Nanobody design against a bacterial zinc metallopeptidase

The target is a zinc metallopeptidase from bacteria, and the sequence used may cover only one domain of the protein.

Target sequence: MDLSNKASNLRKKLGADGESPIDIFKLVQKIENLTLVFYGLGKNISGVCYKGTQFSLIAVNSDMPLGRQRFSLAHGLYHLYYDEVKKSSVSLILIGEGDETERKADQFASYFLIFPSSLYRMVEEIRENANRTHLEVEDIIKLGQFYGISHKAMLYRLRNDGYLDAEEIKNMDISVIETASRLGYDTSLYRPLSESKKEMILG

The site lies on the target's strand residues V37, Y39, V48, Y50, L57, A59, S89 to L92 and M200, together with loop residues L41, I45, T53, F55, K87 and S88. The binder is a nanobody of 113 residues. Both chains are numbered sequentially, without an antibody numbering scheme.

Starting nanobody: QVQLQESGGGLVQPGGSLRLSCAASGTISNVYLIGWYRQAPGKERELVASILIRIIIIYAESVEGRFTISRDNVKNTLYLQMNSLKPEDTAMYYCRDLSSKSWGQGTQVTVSS

Predicted starting complex, target first:
């Protein structure tokens, strides 16, 4: 079963439809015996996933932008449901490259937050409305806002799905906060939560 | 970069106590995922106790209530206090920063009946 099918199956199991976007913070609260923790973990760790026999825990780094926190939570769900470790385990979600299991978790997180058919439809709508086939950086920001993920994660997904090539991505690695603000978007996606919500325990 | 060295193992009678120590070469307070693991002969390594994200303490069900994990940031040391020891606690005990890909030599705990 590929990672796209695993992501679709879990969304269905948790009561989300096959469409995006989802409110992953609310969705995971339906999972029995899962504690969601928001905690400052510094700049090198995106999250921590503890898979136990009686309870599990996913901590997301509240020092990170909100879009990154959503992605880290989706990444942690892979470890919880699909990691092949049969006993209690602890996994770090690190910034940067990881082993094959971490790459699978990242791919799963992308499919979980951005369903392929939804992305195709959104891209086709953008192309039709703009009367062009290429994507502009403003389109990437619109997509990231719609799915609730970081600009960088949106770029990588679009490259992996073949909507952008490597050279186009280099021209789109911009100051996302400034550009999104100029376009009228709420920039909370690109920022940490407020100090009053920086350390929370849910579940 | 933190390097960890285990000590404090030994031979003890059932019902006895031991305190394991894990000395760090770096600042232990910067390690977000640290704990004790054990491996009995012929068995897989298993988590015994951990301090996650510096504040959440996890114990294996088999040791809960008997073992206590703690850290001393001044002495740069992680501890495992083991009370009410049982023969099934016999194992090689390892202190580990989970981000490390290697295991140390460990410290042997033997509970003789």
């Amino acid at each position: 079963m590929d990672l796209s099918n695993k992501a679709s199956n879990l969304r269905k199991k948790l009561g989300a439809d096959g469409e995006s976007p989802i409110d992953i913070f609310k969705l995971v609260q339906k999972i029995e015996n899962l504690t969601l923790v928001f905690y400052g973990l510094g700049k090198n760790i995106s999250g921590v996933c503890y898979k136990g026999t009686q309870f599990s825990l996913i901590a997301v780094n509240s020092d990170m932008p909100l879009g990154r926190q959503r992605f880290s939570l989706a990444h942690g769900l892979y470890h919880l449901y699909y990691d092949e470790v049969k006993k209690s385990s602890v996994s770090l979600i690190l910034i940067g490259e990881g082993d094959e299991t971490e790459r699978k978790a990242d791919q799963f997180a992308s499919y979980f937050l951005i369903f392929p058919s939804s992305l195709y439809r959104m891209v086709e709508e953008i192309r039709e409305n703009a009367n062009r086939t290429h994507l502009e950086v403003e389109d990437i920001i619109k997509l990231g806002q719609f799915y609730g993920i970081s600009h960088k994660a949106m770029l990588y997904r679009l490259r992996n799905d073949g909507y952008l090539d490597a050279e186009e991505i280099k021209n789109m690695d911009i100051s996302v906060i400034e550009t999104a603000s100029r376009l009228g978007y709420d920039t909370s996606l690109y920022r940490p939560l407020s100090e009053s919500k920086k350390e929370m325990i849910l579940g | 970069q933190v390097q960890l060295q285990e000590s404090g193992g030994g031979l003890v009678q059932p019902g006895g106590s031991l305190r394991l120590s894990c000395a760090a070469s770096g600042t232990i307070s910067n390690v977000y995922l640290i704990g004790w693991y054990r491996q009995a002969p012929g068995k897989e390594r298993e988590l015994v106790a951990s301090i996650l994200i510096r504040i959440i303490i996890i114990y294996a069900e088999s040791v809960e209530g008997r073992f206590t994990i703690s850290r001393d940031n001044v002495k740069n040391t992680l501890y495992l206090q083991m009370n009410s020891l049982k023969p099934e606690d016999t194992a090689m005990y390892y202190c580990r920063d989970l981000s490390s890909k290697s295991w140390g030599q460990g410290t042997q705990v033997t509970v003789s009946s």

All structures and effects on binding described here are computed, and none is measured. Each candidate is made by editing the best design so far and is compared with it. The starting design has no reliably predicted position on the target.

The first candidate combines L33R in CDR1 with L98K in CDR3, and it ranks worse than the start. Both edits replace a hydrophobic leucine with a long, positively charged side chain. Neither design docks with confidence, so no contacts explain the difference, and the effects of the two edits cannot be separated.

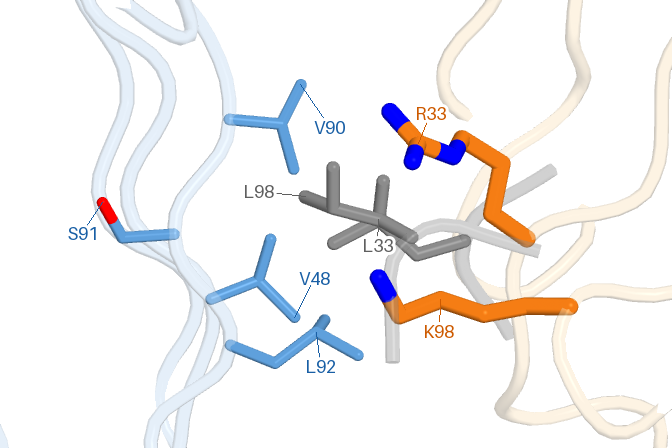
Edits L33R and L98K near target V48, V90, S91 and L92, with old side chains in gray, new ones in orange and target residues in blue. Each close-up shows one of several predicted models, with close polar atoms joined by dashes; the text counts only contacts that most of the models share.

L33G, made alone on the starting design, is predicted to impair binding. Glycine removes the side chain and gives the CDR1 backbone more freedom. The placement remains uncertain, so the result shows only that emptying this position does not help.

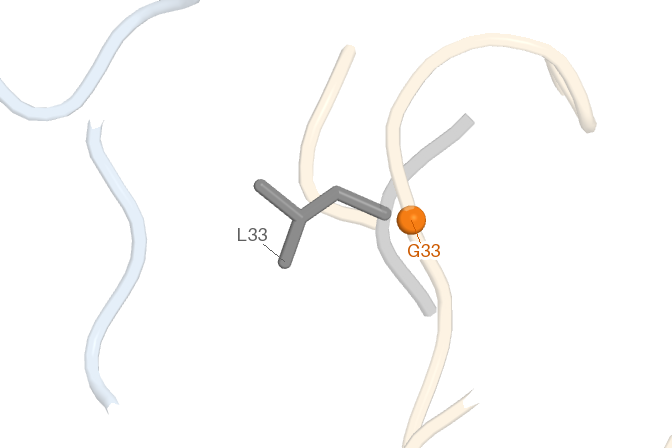
Edit L33G, with the old binder laid onto the new pose and no target residue close enough to be drawn.

L52V in CDR2 comes out behind in the prediction. Valine keeps the position hydrophobic but is a carbon shorter and branches closer to the backbone. A loss of reach is a possible cause, although there is no dependable pose in which to check it. The nanobody keeps L52.

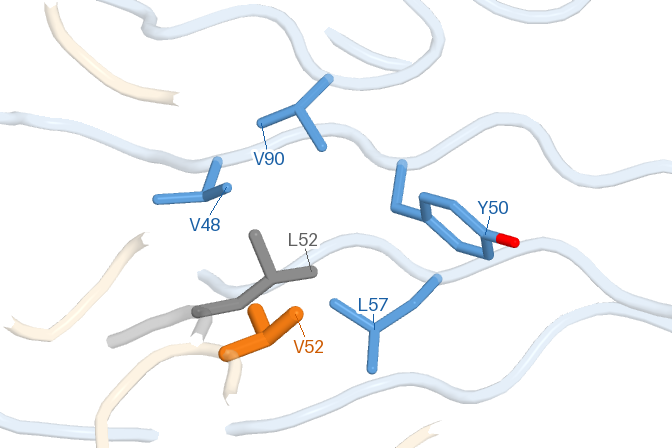
Edit L52V with target V48, Y50, L57 and V90.

The next candidate pairs Y32E with L33M, both in CDR1, and is inferior by the score. An aromatic ring gives way to a negative charge, and the neighboring leucine becomes an unbranched, flexible methionine. The binder again finds no settled position, and either edit could be responsible.

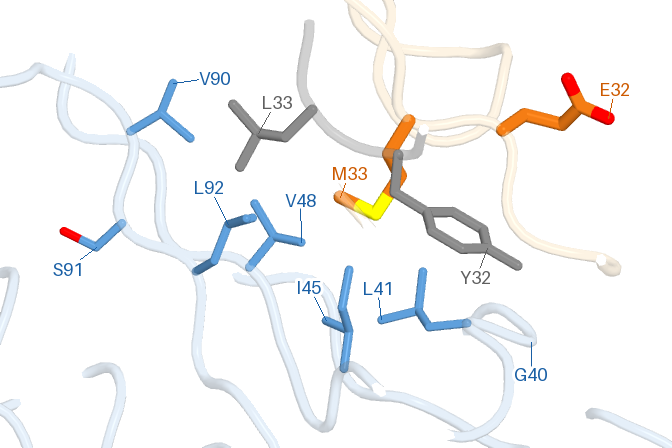
Edits Y32E and L33M with target G40, L41, I45, V48, V90, S91 and L92.

Y32E together with L98D also ranks worse than the start. This candidate places acidic side chains in both CDR1 and CDR3, and its docking is still unresolved. It shares Y32E with the previous candidate, but the glutamate is accompanied by another edit each time, so its own cost is unknown.

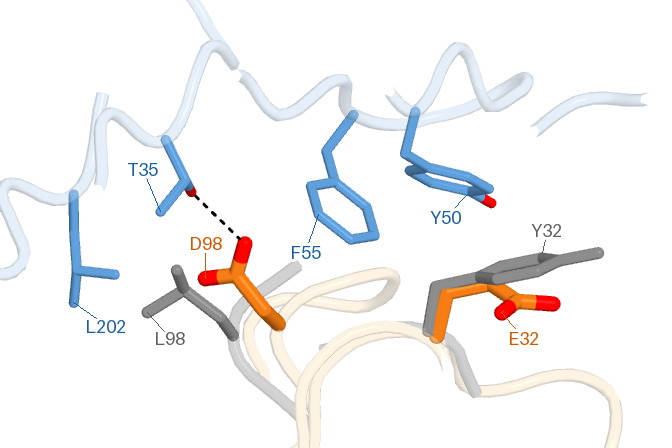
Edits Y32E and L98D with target T35, Y50, F55 and L202, the old binder laid onto the new pose.

L33V is predicted to improve binding and becomes the best design so far. The nanobody now adopts a confident pose, in which its V33 rests against target V48 and L92. Valine is shorter than leucine and has fewer conformations available, yet still presents a nonpolar surface. Since glycine also ranks below it, the likely requirement is a compact side chain that fills the space beside these aliphatic residues without crowding them.

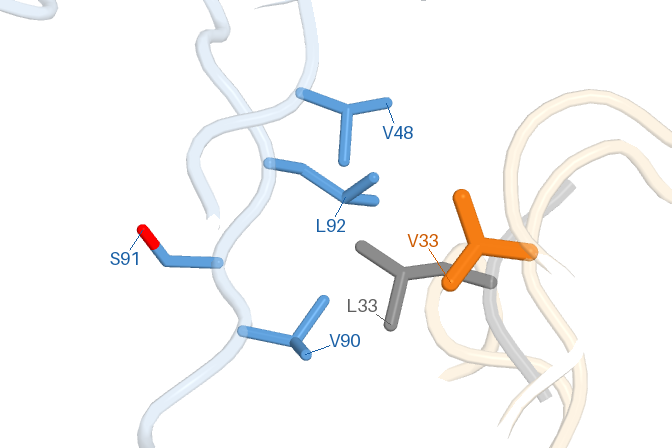
Edit L33V with target V48, V90, S91 and L92.

V33M, made on this new design, is predicted to destabilize the complex substantially. The contacts of V33 with target V48 and L92 give way to an uncertain placement of the whole binder. Methionine is hydrophobic too, so this single edit suggests that size and shape decide the fit here. Like leucine, it may be too long for the space. V33 is retained.

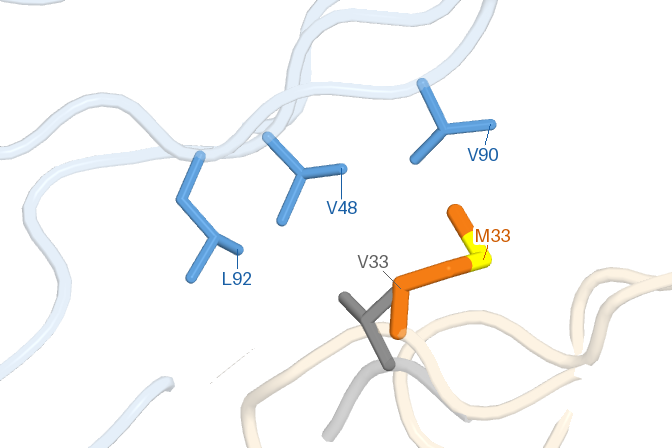
Edit V33M with target V48, V90 and L92, the variant laid onto the earlier design's pose.

R54H in CDR2 comes out far ahead in the prediction. The arginine only grazes target Y39, whereas the histidine packs against it. A compact, flat and largely uncharged imidazole plausibly sits against a tyrosine ring more steadily than a long, flexible arginine does in this geometry. The best design so far now carries V33 and H54.

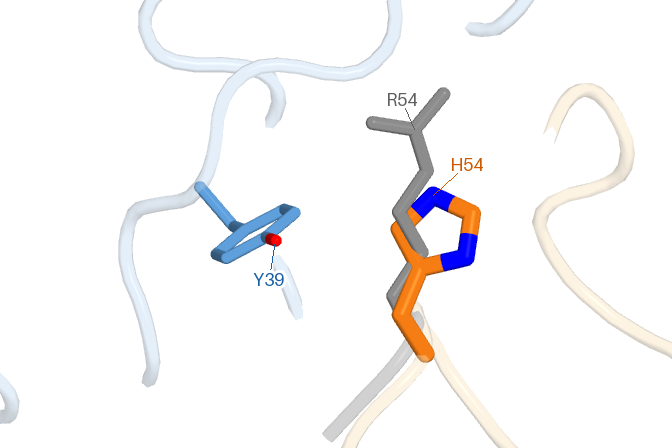
Edit R54H with target Y39.

The following candidate makes the adjacent CDR2 edits I58G and Y59N, and it ranks far worse. Before the edits, nanobody I58 lies against target Y50, and nanobody Y59 makes marginal contact with the same ring. Afterward the binder cannot be placed reliably. Glycine and asparagine remove most of the nonpolar surface facing Y50, which is a reasonable explanation, though the share of each edit is unknown.

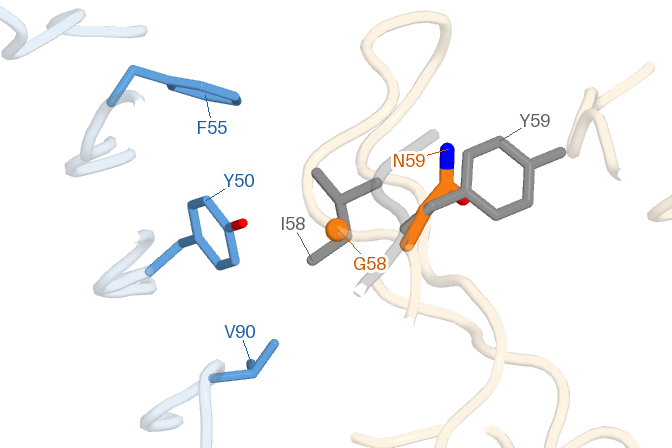
Edits I58G and Y59N with target Y50, F55 and V90.

Y59F combined with L98F is far inferior by the score. The confident pose disappears, along with the light contact of Y59 with target Y50 and the packing of L98 across target V90, S91 and L92. Y59F removes only a hydroxyl group, while L98F puts a rigid, larger ring where leucine already fits against the strand. Crowding at position 98 is therefore a plausible cause, but neither edit is tested alone.

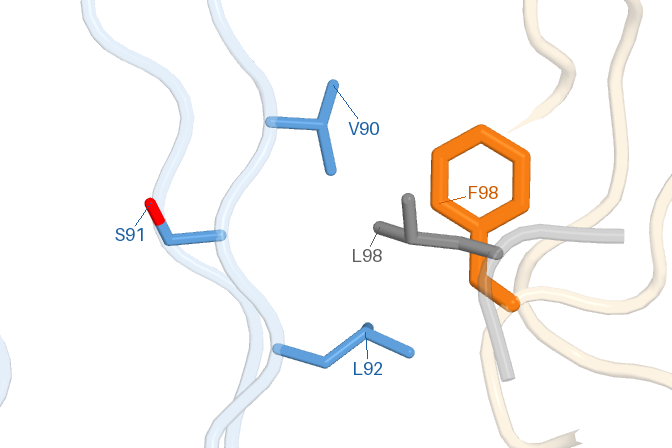
Edit L98F with target V90, S91 and L92.

I58K is predicted to impair binding. The isoleucine contacts target Y50, but the lysine, in a different pose of the binder, lies against target Y39 and G40 and forms a hydrogen bond to the G40 backbone. A charged tip is probably a poor substitute for a branched hydrocarbon beside Y50, and the arrangement with the new hydrogen bond does not make up the loss. The best design so far is unchanged.

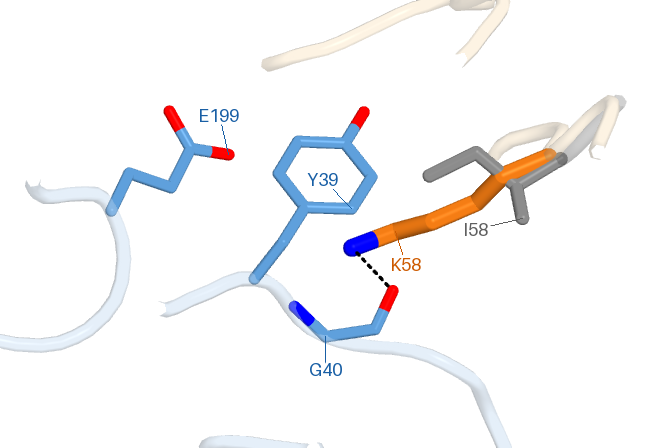
Edit I58K with target Y39, G40 and E199, the old binder laid onto the new pose.

The candidate with Y32V in CDR1 and I58V in CDR2 is superior by the score. Y32 contacts target L41 and I45, and the smaller V32 keeps only I45. V58 preserves the contact with target Y50 and adds F55. Unedited CDR2 residues also gain partners, with I53 reaching target V37 and I56 reaching target M200. The smaller side chains may let CDR2 settle more closely onto the strands, although the gain cannot be assigned to either edit. Both are carried forward, together with V33 and H54.

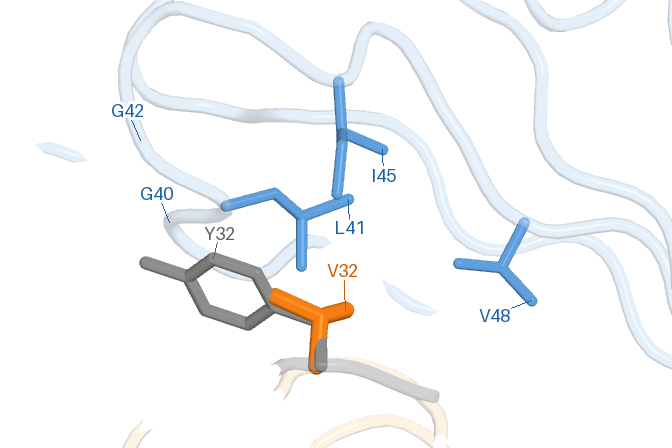
Edit Y32V with target G40, L41, G42, I45 and V48.

V32D is predicted to impair binding severely. V32 sits against target I45, whereas the aspartate has no consistent target contact and the binder shifts to another pose. The two side chains are similar in size, which points to the charge as the problem, since a carboxylate is costly to remove from water beside an isoleucine. This reading is also compatible with the earlier candidates containing Y32E. V32 stays.

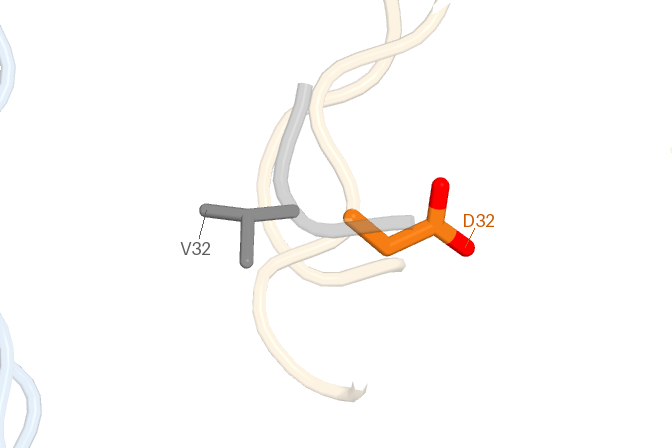
Edit V32D, with the old binder laid onto the new pose and no target residue close enough to be drawn.

V33P with L98I comes out far behind in the prediction. The edits affect both V33, which meets target V48 and L92, and L98, which covers target V90 to L92, and the resulting model has no dependable pose. Proline restricts the backbone and removes its amide hydrogen, while isoleucine moves the branch point closer to the main chain. Either could disturb the fit around target L92, even though both new side chains are nonpolar.

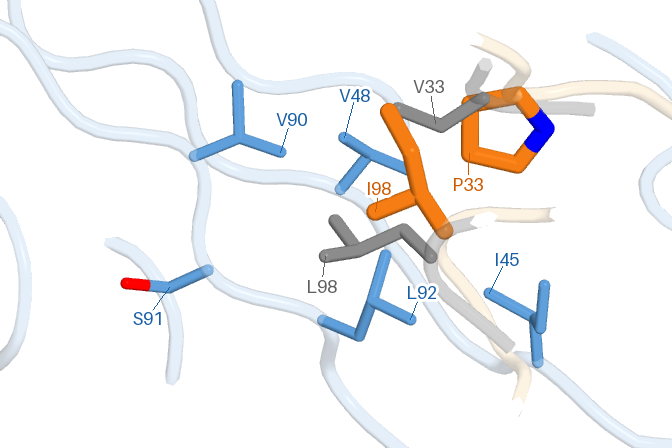
Edits V33P and L98I with target I45, V48, V90, S91 and L92.

I56V in CDR2 together with S99I in CDR3 ranks worse, and the binder takes a different pose. I56 contacts target L57 and M200, while V56 lies instead against target I45 and V90. S99 just brushes target L92, and I99 makes only glancing contacts with target T35, V37, L57 and I201. The added hydrophobic group thus finds no close fit, and the shorter residue at 56 leaves its former partners. Which edit drives the rearrangement is unresolved, and neither is kept.

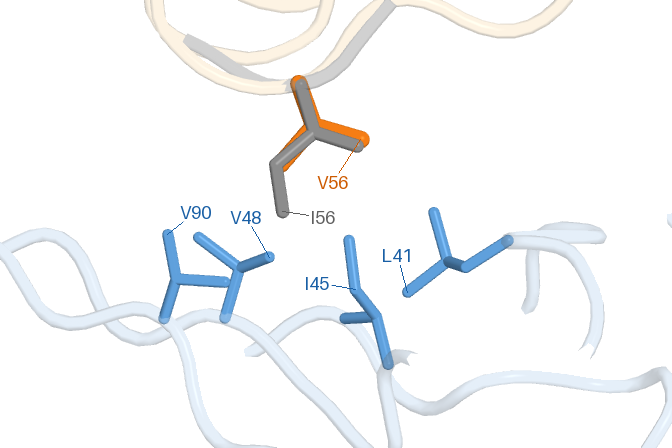
Edit I56V with target L41, I45, V48 and V90, the old binder laid onto the new pose.

The best design overall carries Y32V, L33V, R54H and I58V. It ranks far better than the start, and its interface is predicted with confidence.

Final nanobody: QVQLQESGGGLVQPGGSLRLSCAASGTISNVVVIGWYRQAPGKERELVASILIHIIIVYAESVEGRFTISRDNVKNTLYLQMNSLKPEDTAMYYCRDLSSKSWGQGTQVTVSS

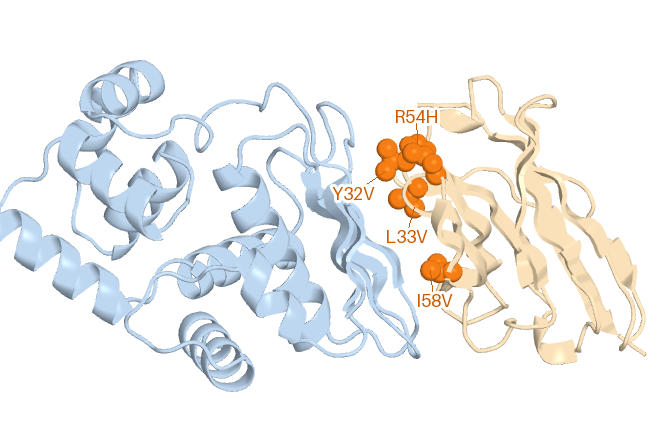
The final complex, with the target in pale blue, the binder in pale orange and the side chains that differ from the start as orange spheres.

For this target, the predictions favor a mostly hydrophobic binding surface made of closely fitted side chains. In CDR1 they favor valine at position 32, against target I45, and valine at 33, against target V48 and L92. In CDR2 they favor histidine at 54, on target Y39, and a branched aliphatic residue at 58, where valine meets target Y50 and F55. The support for V33 and H54 comes from single edits, while V32 and V58 enter as a pair.

Several original residues complete the modelled interface. Nanobody L52 contacts target Y50 and V90, I53 contacts V37 and L41, I56 contacts L57 and M200, and L98 covers V90 to L92. In the framework, L47 lies along target S88 to V90, and E46 forms a salt bridge with target K87. I53, L47 and E46 are never edited, so their importance rests on the structure alone.

The predictions disfavor aspartate at 32, lysine at 58, shortening L52 to valine, and either a longer side chain or glycine at 33. Every candidate that replaces Y59 or L98 also ranks worse, though always in combination with another edit. Overall, they favor compact nonpolar side chains of the right shape on this surface over added bulk or charge.